User: What surface does this minibinder cover on its target, a bacterial bleomycin resistance protein?

Target: MNNARLTTALIPELYCSNIDLSLSFYTEILGFNIQYQRSEEQFAMLERQGARLMLEEIKQVGRIWLTAPLEVPFGRGINLQIKTTAVDQLYSHIQRYKINLFMPIEDRWYQAGDLKIGQRQFIILDPDGYMLRFAEDLGDKI

Starting binder, 83 residues: QSLSLNVPGASVKLFGQKVGDIINFFLLVDGKIDVAAVAVSDFDEFKAYMSKAKSGDEAKKAFLEFFDKEEPKVKALKKKAKQ

Backbone model:
């Protein structure tokens, strides 16, 4: 593993209630890779197609970076957009698990100046309720 | 919510996540999701059903049996929501 190659400018760190559940969810269901982890601190850095995020289990001691006590669902008001290729393959993989998604896959065209930007996207909540929007670019049109 | 089951020789944990009127359930065996399922019953009812398992195999069997009963309820709820 090459830890010196951390090039992403923004990397969210998500507190989770159980790191084993979250790691299994992100790696097995969502297809993230563990870039590195510190198991003794219940921490992991995850990566998928250039998107990176950190997971850390809630602790009673140590460096605790909470603005307020957490209550499920976590991450209220945040929607993490995760760009992906082959979004249909990811969606089909997730569909092999019997889980209810927040929003099923759709095509959506957004006005951006003189262009429309298209995304094929779906929304799934992670085990603690963080909202994840996986989106594949469909390109632009006039 | 989570539940750790007292199962000899295996770490079995159960988690539930509410998404609207449906709950996603995850059964972890030795730190990995073994099976996932959906239900409309609340977490306490499922927790009580699962607390009787005495092994990882019993836990998985109980999980699957419970969700076989829940699947028609979930389908009915989804059908009603589309109408």
């Amino acid at each position: 593993m090459n830890n010196a190659r951390l090039t992403t400018a923004l990397i969210p760190e998500l507190y989770c209630s159980n790191i084993d559940l979250s790691l299994s969810f992100y790696t097995e269901i969502l297809g993230f890779n563990i870039q590195y982890q510190r198991s003794e601190e219940q921490f992991a850095m995850l990566e998928r197609q250039g998107a990176r995020l950190m997971l850390e289990e809630i602790k009673q001691v140590g460096r605790i970076w909470l603005t307020a006590p957490l209550e499920v669902p976590f991450g209220r008001g945040i929607n993490l957009q995760i760009k992906t290729t082959a979004v249909d393959q990811l969606y089909s993989h997730i569909q092999r698990y019997k889980i209810n998604l927040f929003m099923p896959i759709e095509d959506r065209w957004y006005q951006a100046g003189d262009l429309k930007i298209g995304q094929r996207q779906f929304i799934i909540l992670d085990p603690d309720g963080y909202m994840l929007r996986f989106a594949e670019d469909l390109g632009d049109k006039i | 919510q989570s539940l750790s089951l007292n199962v000899p020789g295996a770490s079995v944990k159960l988690f539930g996540q509410k998404v609207g009127d449906i709950i996603n359930f995850f059964l972890l065996v030795d730190g990995k999701i073994d099976v996932a399922a959906v239900a409309v019953s609340d977490f306490d009812e499922f927790k009580a059903y699962m607390s009787k398992a005495k092994s990882g195999d019993e836990a998985k069997k109980a999980f699957l049996e419970f969700f076989d009963k829940e699947e028609p309820k979930v389908k009915a709820l989804k059908k009603k929501a589309k109408q």

Model: Its three strands cover a hydrophobic patch formed by the target's Leu21, Phe25 and Ile99, all touched by binder Phe26. Around it, binder Leu28 and Ile33 lie against the target helix bearing Asp20 and Ser24, while binder Gln17, Val19 and Asn24 supply hydrogen bonds to target Leu125, Asp126 and Asn100. All structures and binding changes here are computed predictions, not measurements.

User: Each step mutates the baseline, the best design so far. What does L28G/G31E do to the starting binder?

Model: It scores far below the start. Binder Leu28 rests against target Asp20 and Leu21, a contact glycine cannot keep, and the new Glu31 only grazes target Glu28. Lost packing and neighboring negative charges could both contribute.

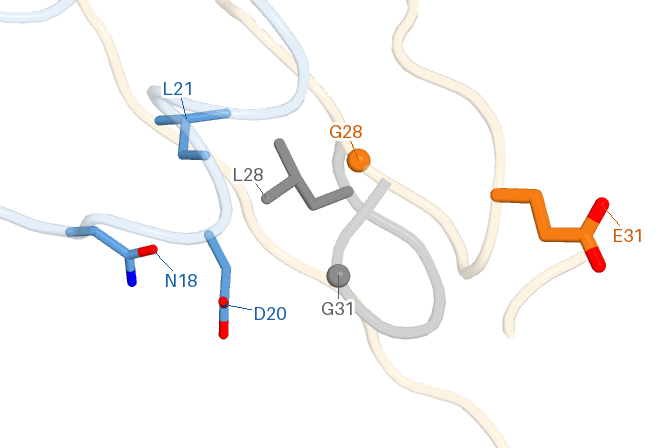
L28G beside target Asn18, Asp20 and Leu21, with the old side chain gray, the new orange and target residues blue. Each close-up shows one of several predicted models, with close polar atoms joined by dashes; some don't hold up in repeat predictions, and the text doesn't count them.

User: What about F26N/G31N/A37M?

Model: This ranks far worse. Binder Gly31 and Ala37 are marginal contacts, whereas Phe26 covers the hydrophobic patch, which small, polar asparagine probably suits poorly. The variant cannot be placed reliably, so its contacts are unknown.

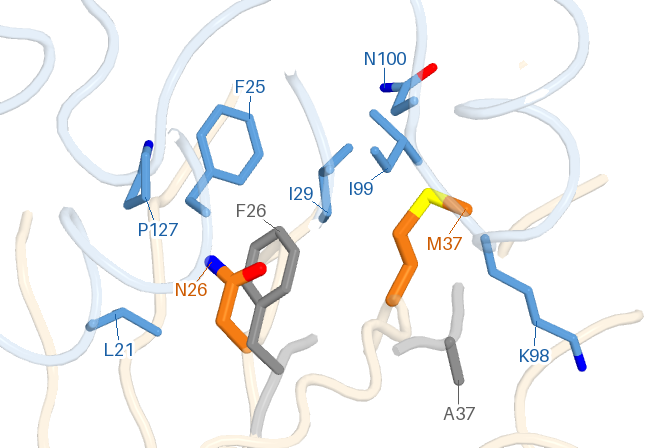
F26N/A37M with target Leu21, Phe25, Lys98 and Ile99.

User: And F26L/A37V?

Model: It is predicted to diminish binding greatly, and its placement is again uncertain. Leucine keeps binder position 26 hydrophobic, so the patch may need the broad phenyl ring, although A37V, near target Lys98, could share the blame.

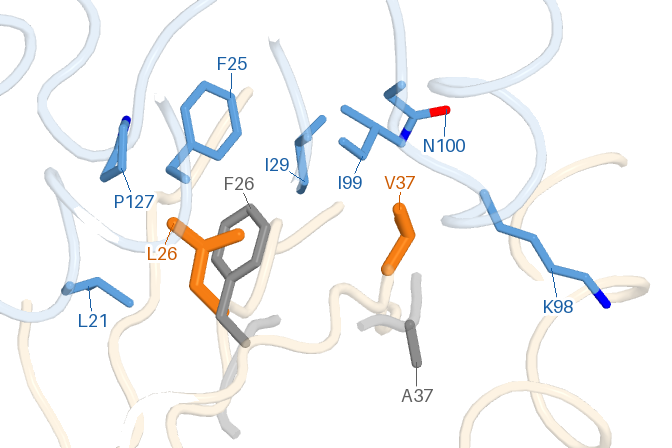
F26L/A37V among target Leu21, Phe25, Lys98 and Ile99.

User: How does F15Y/G31H/A36L fare?

Model: It scores about level with the start, which remains the baseline. Binder Tyr15 keeps the ring's contacts with target Asn18 and Leu21 and adds a hydrogen bond to the former. Binder His31 hydrogen-bonds to target Asp20, and Leu36 reaches target Ile99. These additions bring no clear gain, perhaps because exposed hydrogen bonds compete with water.

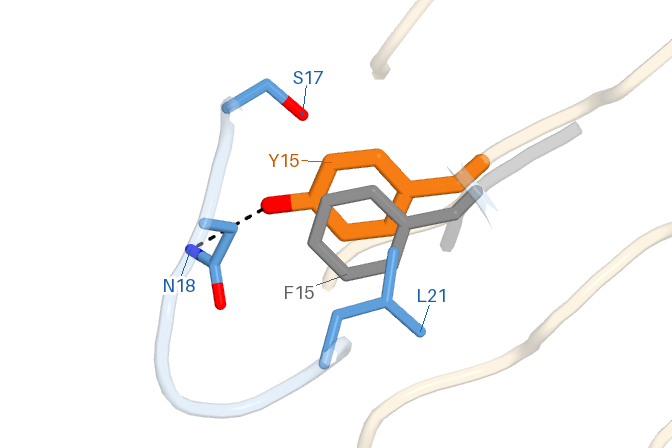
F15Y beside target Ser17, Asn18 and Leu21.

User: What happens with F15Q/I33L?

Model: The pair ranks better and becomes the baseline. Binder Gln15 leaves target Asn18, keeps Leu21, and hydrogen-bonds to Asp128 and the Pro127 backbone. Binder Leu33 trades target Leu21 for Ile29, staying against Ser24 and Phe25. Backbone hydrogen bonds to target Ser24, Asn100, Leu125 and Asp126 are lost, but binder Phe26 now reaches target Pro127. An amide plausibly suits the polar groups on that loop, though neither mutation is tested alone.

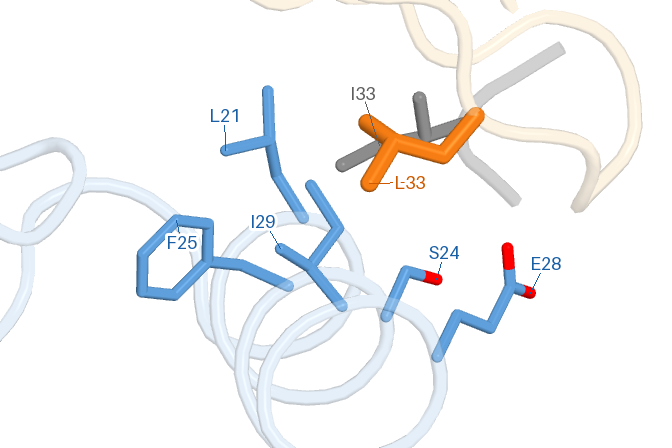
I33L with target Leu21, Ser24, Phe25 and Ile29.

User: Where does Q1M/S11E/V19I land?

Model: About even with the new baseline, so it is not kept. Binder Ile19 retains valine's contact with target Phe102 and extends to Leu125. Neither Met1 nor Glu11, both in binder loops, holds on to the target.

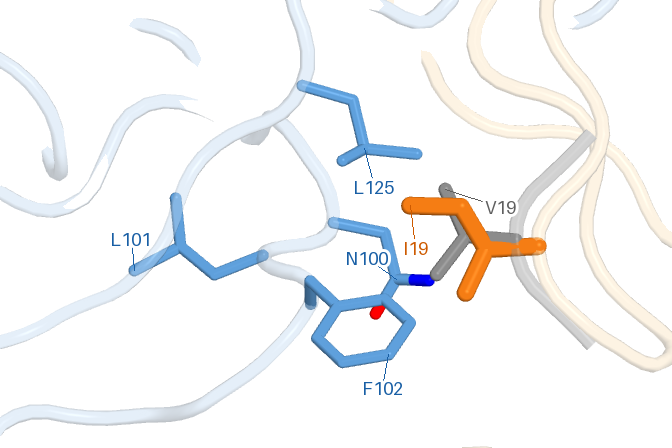
V19I near target Asn100, Phe102 and Leu125.

User: What about Q17F/F26Y/L28M?

Model: It scores far below the baseline. Binder Phe17 touches more of the target but loses glutamine's hydrogen bond to the target's Gly129 backbone. Binder Tyr26 keeps the old packing and bonds to the backbone of target Leu125, while Met28 retains leucine's partners. The lost bond or a hydroxyl in a hydrophobic patch might be costly.

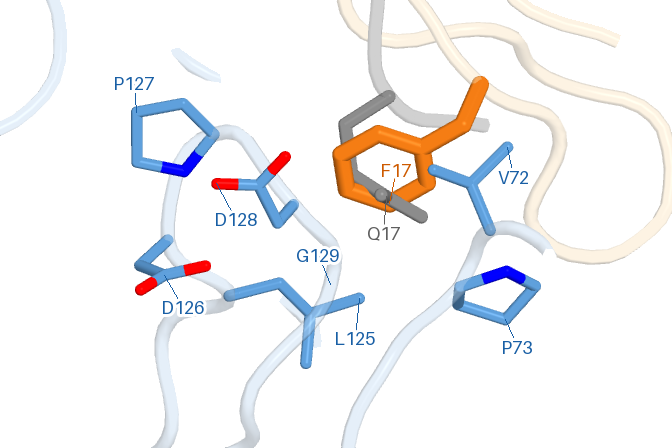
Q17F with target Val72, Leu125, Pro127 and Gly129.

User: And K13Q/F67P?

Model: These are predicted to diminish binding sharply. Binder Lys13 and Phe67 touch target Asn18 and Lys98 respectively, and neither replacement does. Binder Gln15 also loses its bond to target Asp128. Proline lacks a backbone amide hydrogen and may disrupt the binder's second helix.

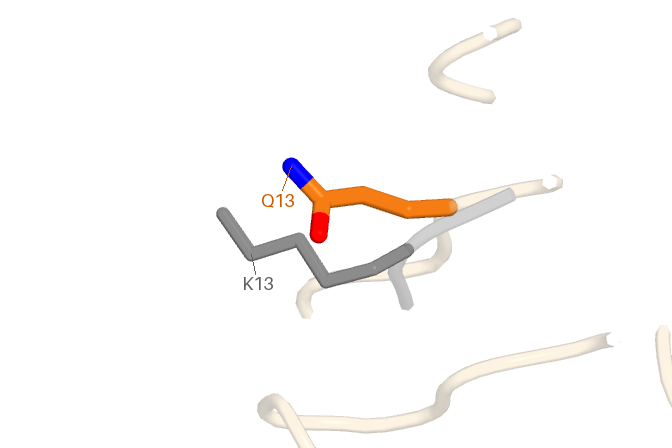
K13Q, with the old binder laid onto the new pose and no target residue close enough to draw.

User: How does Q15R/Q17Y/V35A compare?

Model: It ranks far worse. Binder Arg15 keeps target Leu21 but loses the hydrogen bonds to Pro127 and Asp128. Binder Tyr17 bonds to the target backbone at Leu125 instead of Gly129, and Ala35 gives up valine's contacts with target Tyr97 and Ile99. Polar and hydrophobic contacts both suffer, so no single cause stands out.

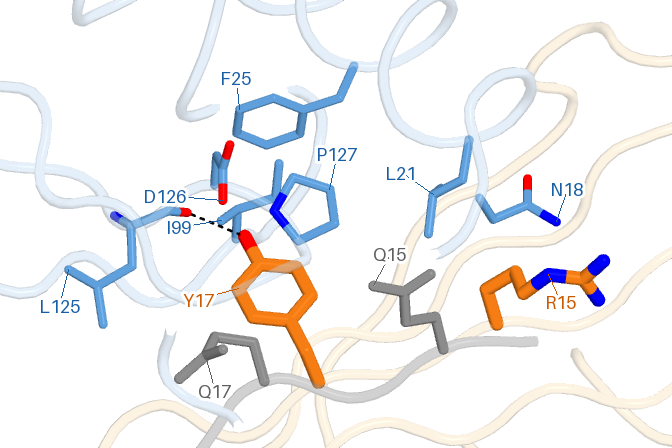
Q15R/Q17Y with target Leu21, Leu125, Asp126 and Pro127.

User: What does Q17Y/D57E do?

Model: That step scores far below the baseline. Binder position 57 has no stable target contact with either residue, making Tyr17 the likelier cause. Its ring spreads to target Val72 and Pro73, and its backbone partner switches from target Gly129 to Asp126. Meanwhile binder Gln15 loses packing against target Leu21 and Pro127, suggesting that the ring unsettles its neighbor.

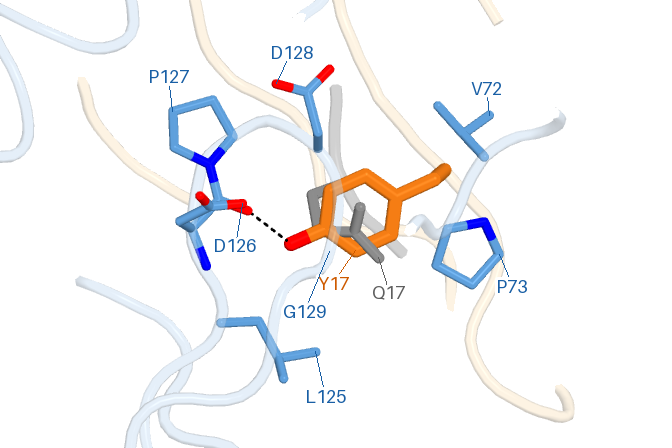
Q17Y beside target Val72, Pro73, Asp126 and Pro127.

User: And D57E/K78Q?

Model: The ranking hardly moves, and the baseline stays. On the binder's second helix, Gln78 replaces lysine's packing against target Asn100 with a hydrogen bond. D57E appears tolerated here, strengthening the case against tyrosine in the previous step.

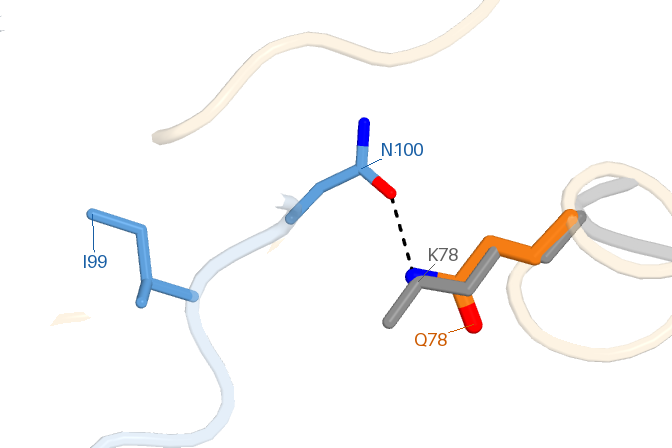
K78Q near target Ile99 and Asn100.

User: What comes of L14I/Q17Y/F26W?

Model: It ranks far worse. Binder Trp26 loses target Phe25 and Ile99, touching Leu21, Asp126 and Pro127, so the larger ring may not fit the patch. Binder Tyr17 again forfeits the bond to target Gly129 and could itself explain the drop. Binder position 14 stays off the interface.

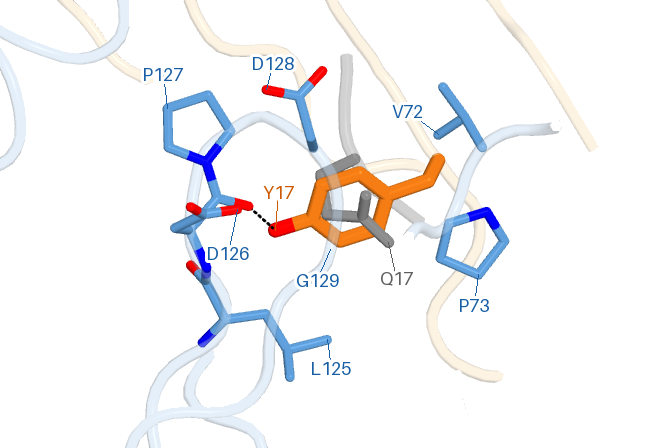
Q17Y among target Val72, Leu125, Asp126 and Gly129.

User: How about A37P/K60E/F67R?

Model: This is predicted to boost binding, and all three carry forward into the baseline. Binder Pro37 settles against target Lys98, which alanine only brushes, and Arg67 keeps phenylalanine's contact with that lysine. Binder Val19 regains its backbone hydrogen bond to target Asn100, while position 60 remains out of contact. A snugger fit along this target loop may help, but credit cannot be divided among the mutations.

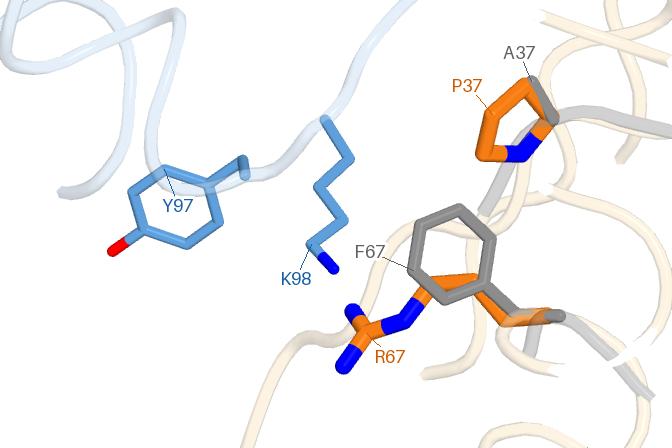
A37P/F67R beside target Tyr97 and Lys98.

User: What happens with V7I/Q17I?

Model: It scores far below the updated baseline. Binder Val7 has no lasting target contact, whereas Gln17 makes a hydrogen bond to target Gly129 that isoleucine's side chain cannot. With no dependable model of the new complex, the cause remains open.

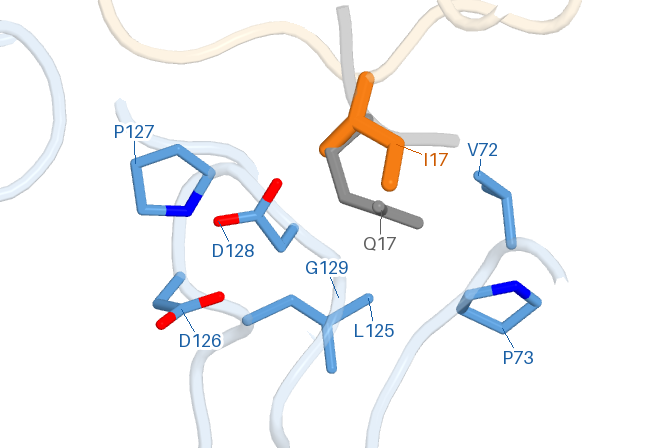
Q17I with target Pro73, Pro127 and Gly129.

User: And V19I/E65D?

Model: Predicted binding is essentially unchanged, so neither is kept. Binder Ile19 still meets target Phe102 and Leu125 but drops the backbone bond to Asn100, which therefore seems dispensable. Binder position 65 is off the interface before and after.

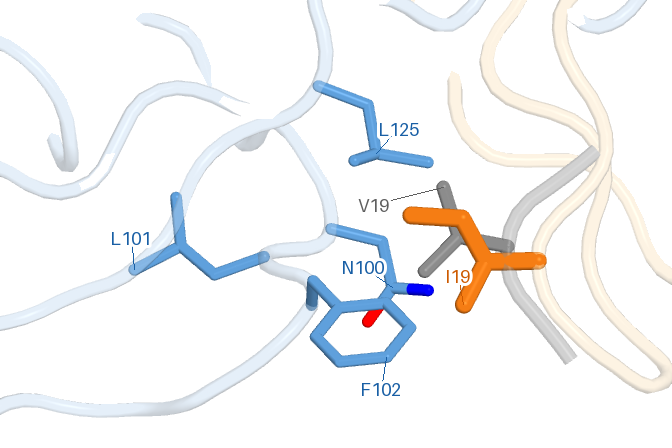
V19I beside target Asn100, Phe102 and Leu125.

User: How does Q17I/K78Q/K82A fare?

Model: It ranks alongside the baseline without replacing it. Binder Ile17 loses the hydrogen bond but lies against target Pro73, Pro127, Asp128 and Gly129. Binder Gln78 bonds to target Asn100, and position 82 stays uninvolved. Isoleucine can evidently be accommodated, though the contacts do not explain the contrast with V7I/Q17I.

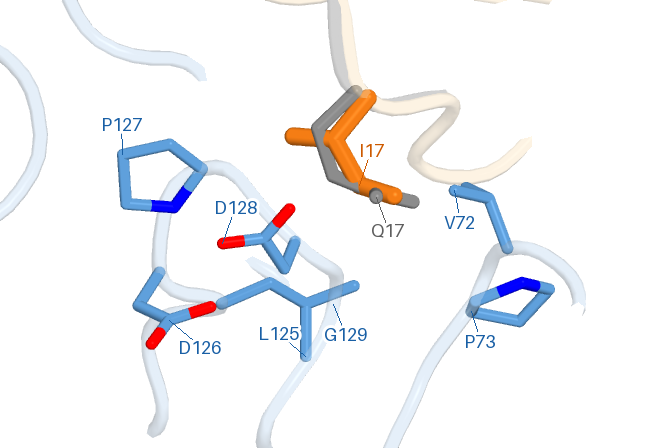
Q17I among target Pro73, Pro127, Asp128 and Gly129.

User: What about K13E/F26K/G31M?

Model: It is predicted to diminish binding greatly, and no trustworthy arrangement emerges. Binder Lys26 would bring a charge to the hydrophobic patch in place of the ring, a plausible penalty. The charge reversal near target Asn18 and the methionine at the interface's edge may also matter.

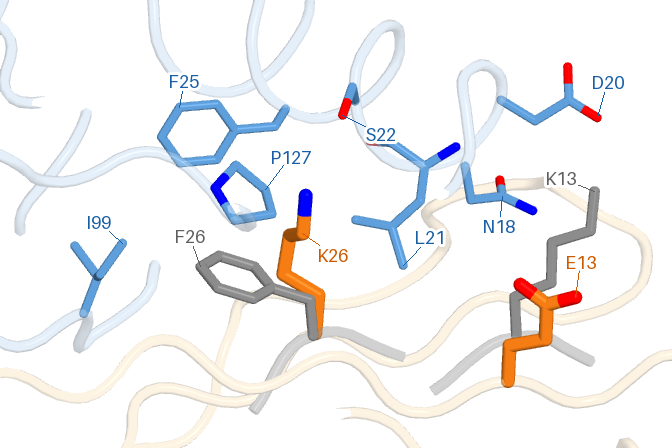
K13E/F26K, laid onto the earlier design's pose, with target Asn18, Leu21, Phe25 and Ile99.

User: And Q17I/E65D?

Model: This pair ranks far worse, with a placement too uncertain to read contacts from. E65D appears harmless alongside V19I, so suspicion falls on replacing binder Gln17 at target Pro127 and Gly129. Given the even result for Q17I/K78Q/K82A, isoleucine looks unreliable there but not always damaging.

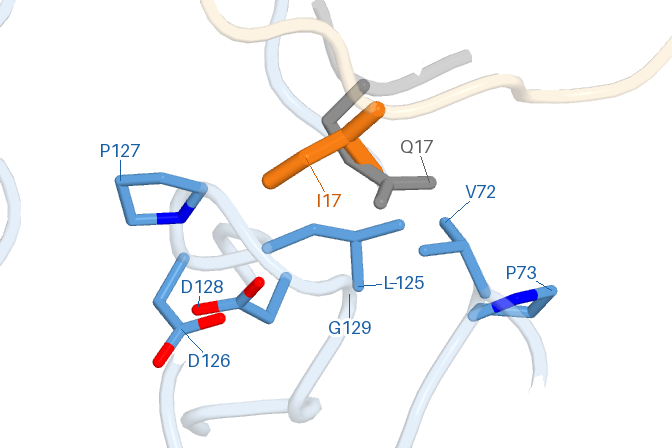
Q17I, laid onto the earlier design's pose, near target Pro127 and Gly129.

User: Where does V19I/S55T/K78Q land?

Model: It scores about the same, and the baseline holds. Binder Ile19 loses its backbone bond to target Asn100 while Gln78 gains a hydrogen bond to that residue. Binder position 55 remains out of contact. The result agrees with the other neutral steps containing V19I or K78Q.

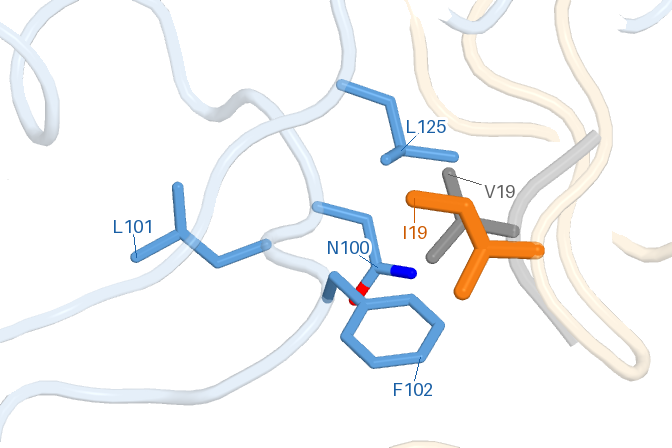
V19I with target Asn100, Leu101, Phe102 and Leu125.

User: Which design is best overall?

Model: The one carrying F15Q/I33L/A37P/K60E/F67R, which ranks far better than the start and has a confidently predicted interface.

Final binder: QSLSLNVPGASVKLQGQKVGDIINFFLLVDGKLDVAPVAVSDFDEFKAYMSKAKSGDEAEKAFLEFRDKEEPKVKALKKKAKQ

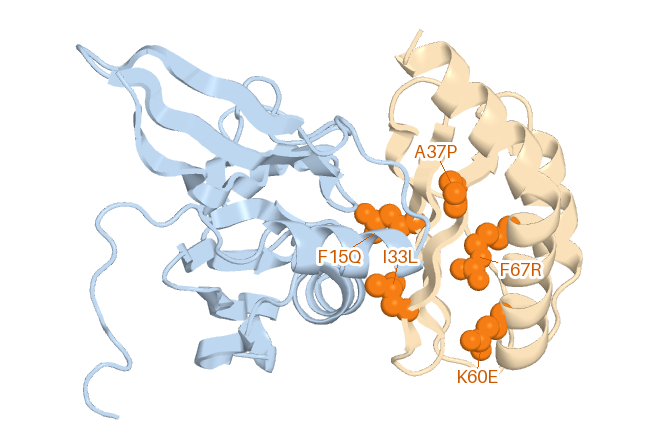
The whole final complex, with the target pale blue, the binder pale orange and side chains that differ from the start as orange spheres.

User: What does this target want from a binder?

Model: The predictions favor a hydrophobic center with well-placed amides around it. Binder Phe26 covers target Leu21, Phe25, Ile99 and Pro127. Aliphatic side chains flank it, with binder Leu28 and Leu33 along the target helix and Val35 against target Tyr97 and Ile99.

At the rim, the favored design uses binder Gln15 and Gln17 to hydrogen-bond to the target loop from Pro127 to Gly129, and binder Asn24 for the backbone of target Asn100. Target Lys98 is met by binder Pro37, Arg67 and a salt bridge from Glu71. Binder position 19 accepts valine or isoleucine, and position 78 lysine or glutamine.

Mutations come in groups, so individual preferences are inferences. Still, every variant replacing binder Phe26 or putting an aromatic ring at position 17 ranks far worse, and isoleucine at 17 is risky. The predictions also argue against trimming binder Leu28 or Val35, or placing proline at helical position 67. They favor preserving the central packing and the glutamines beside it over simply adding contacts at the edge.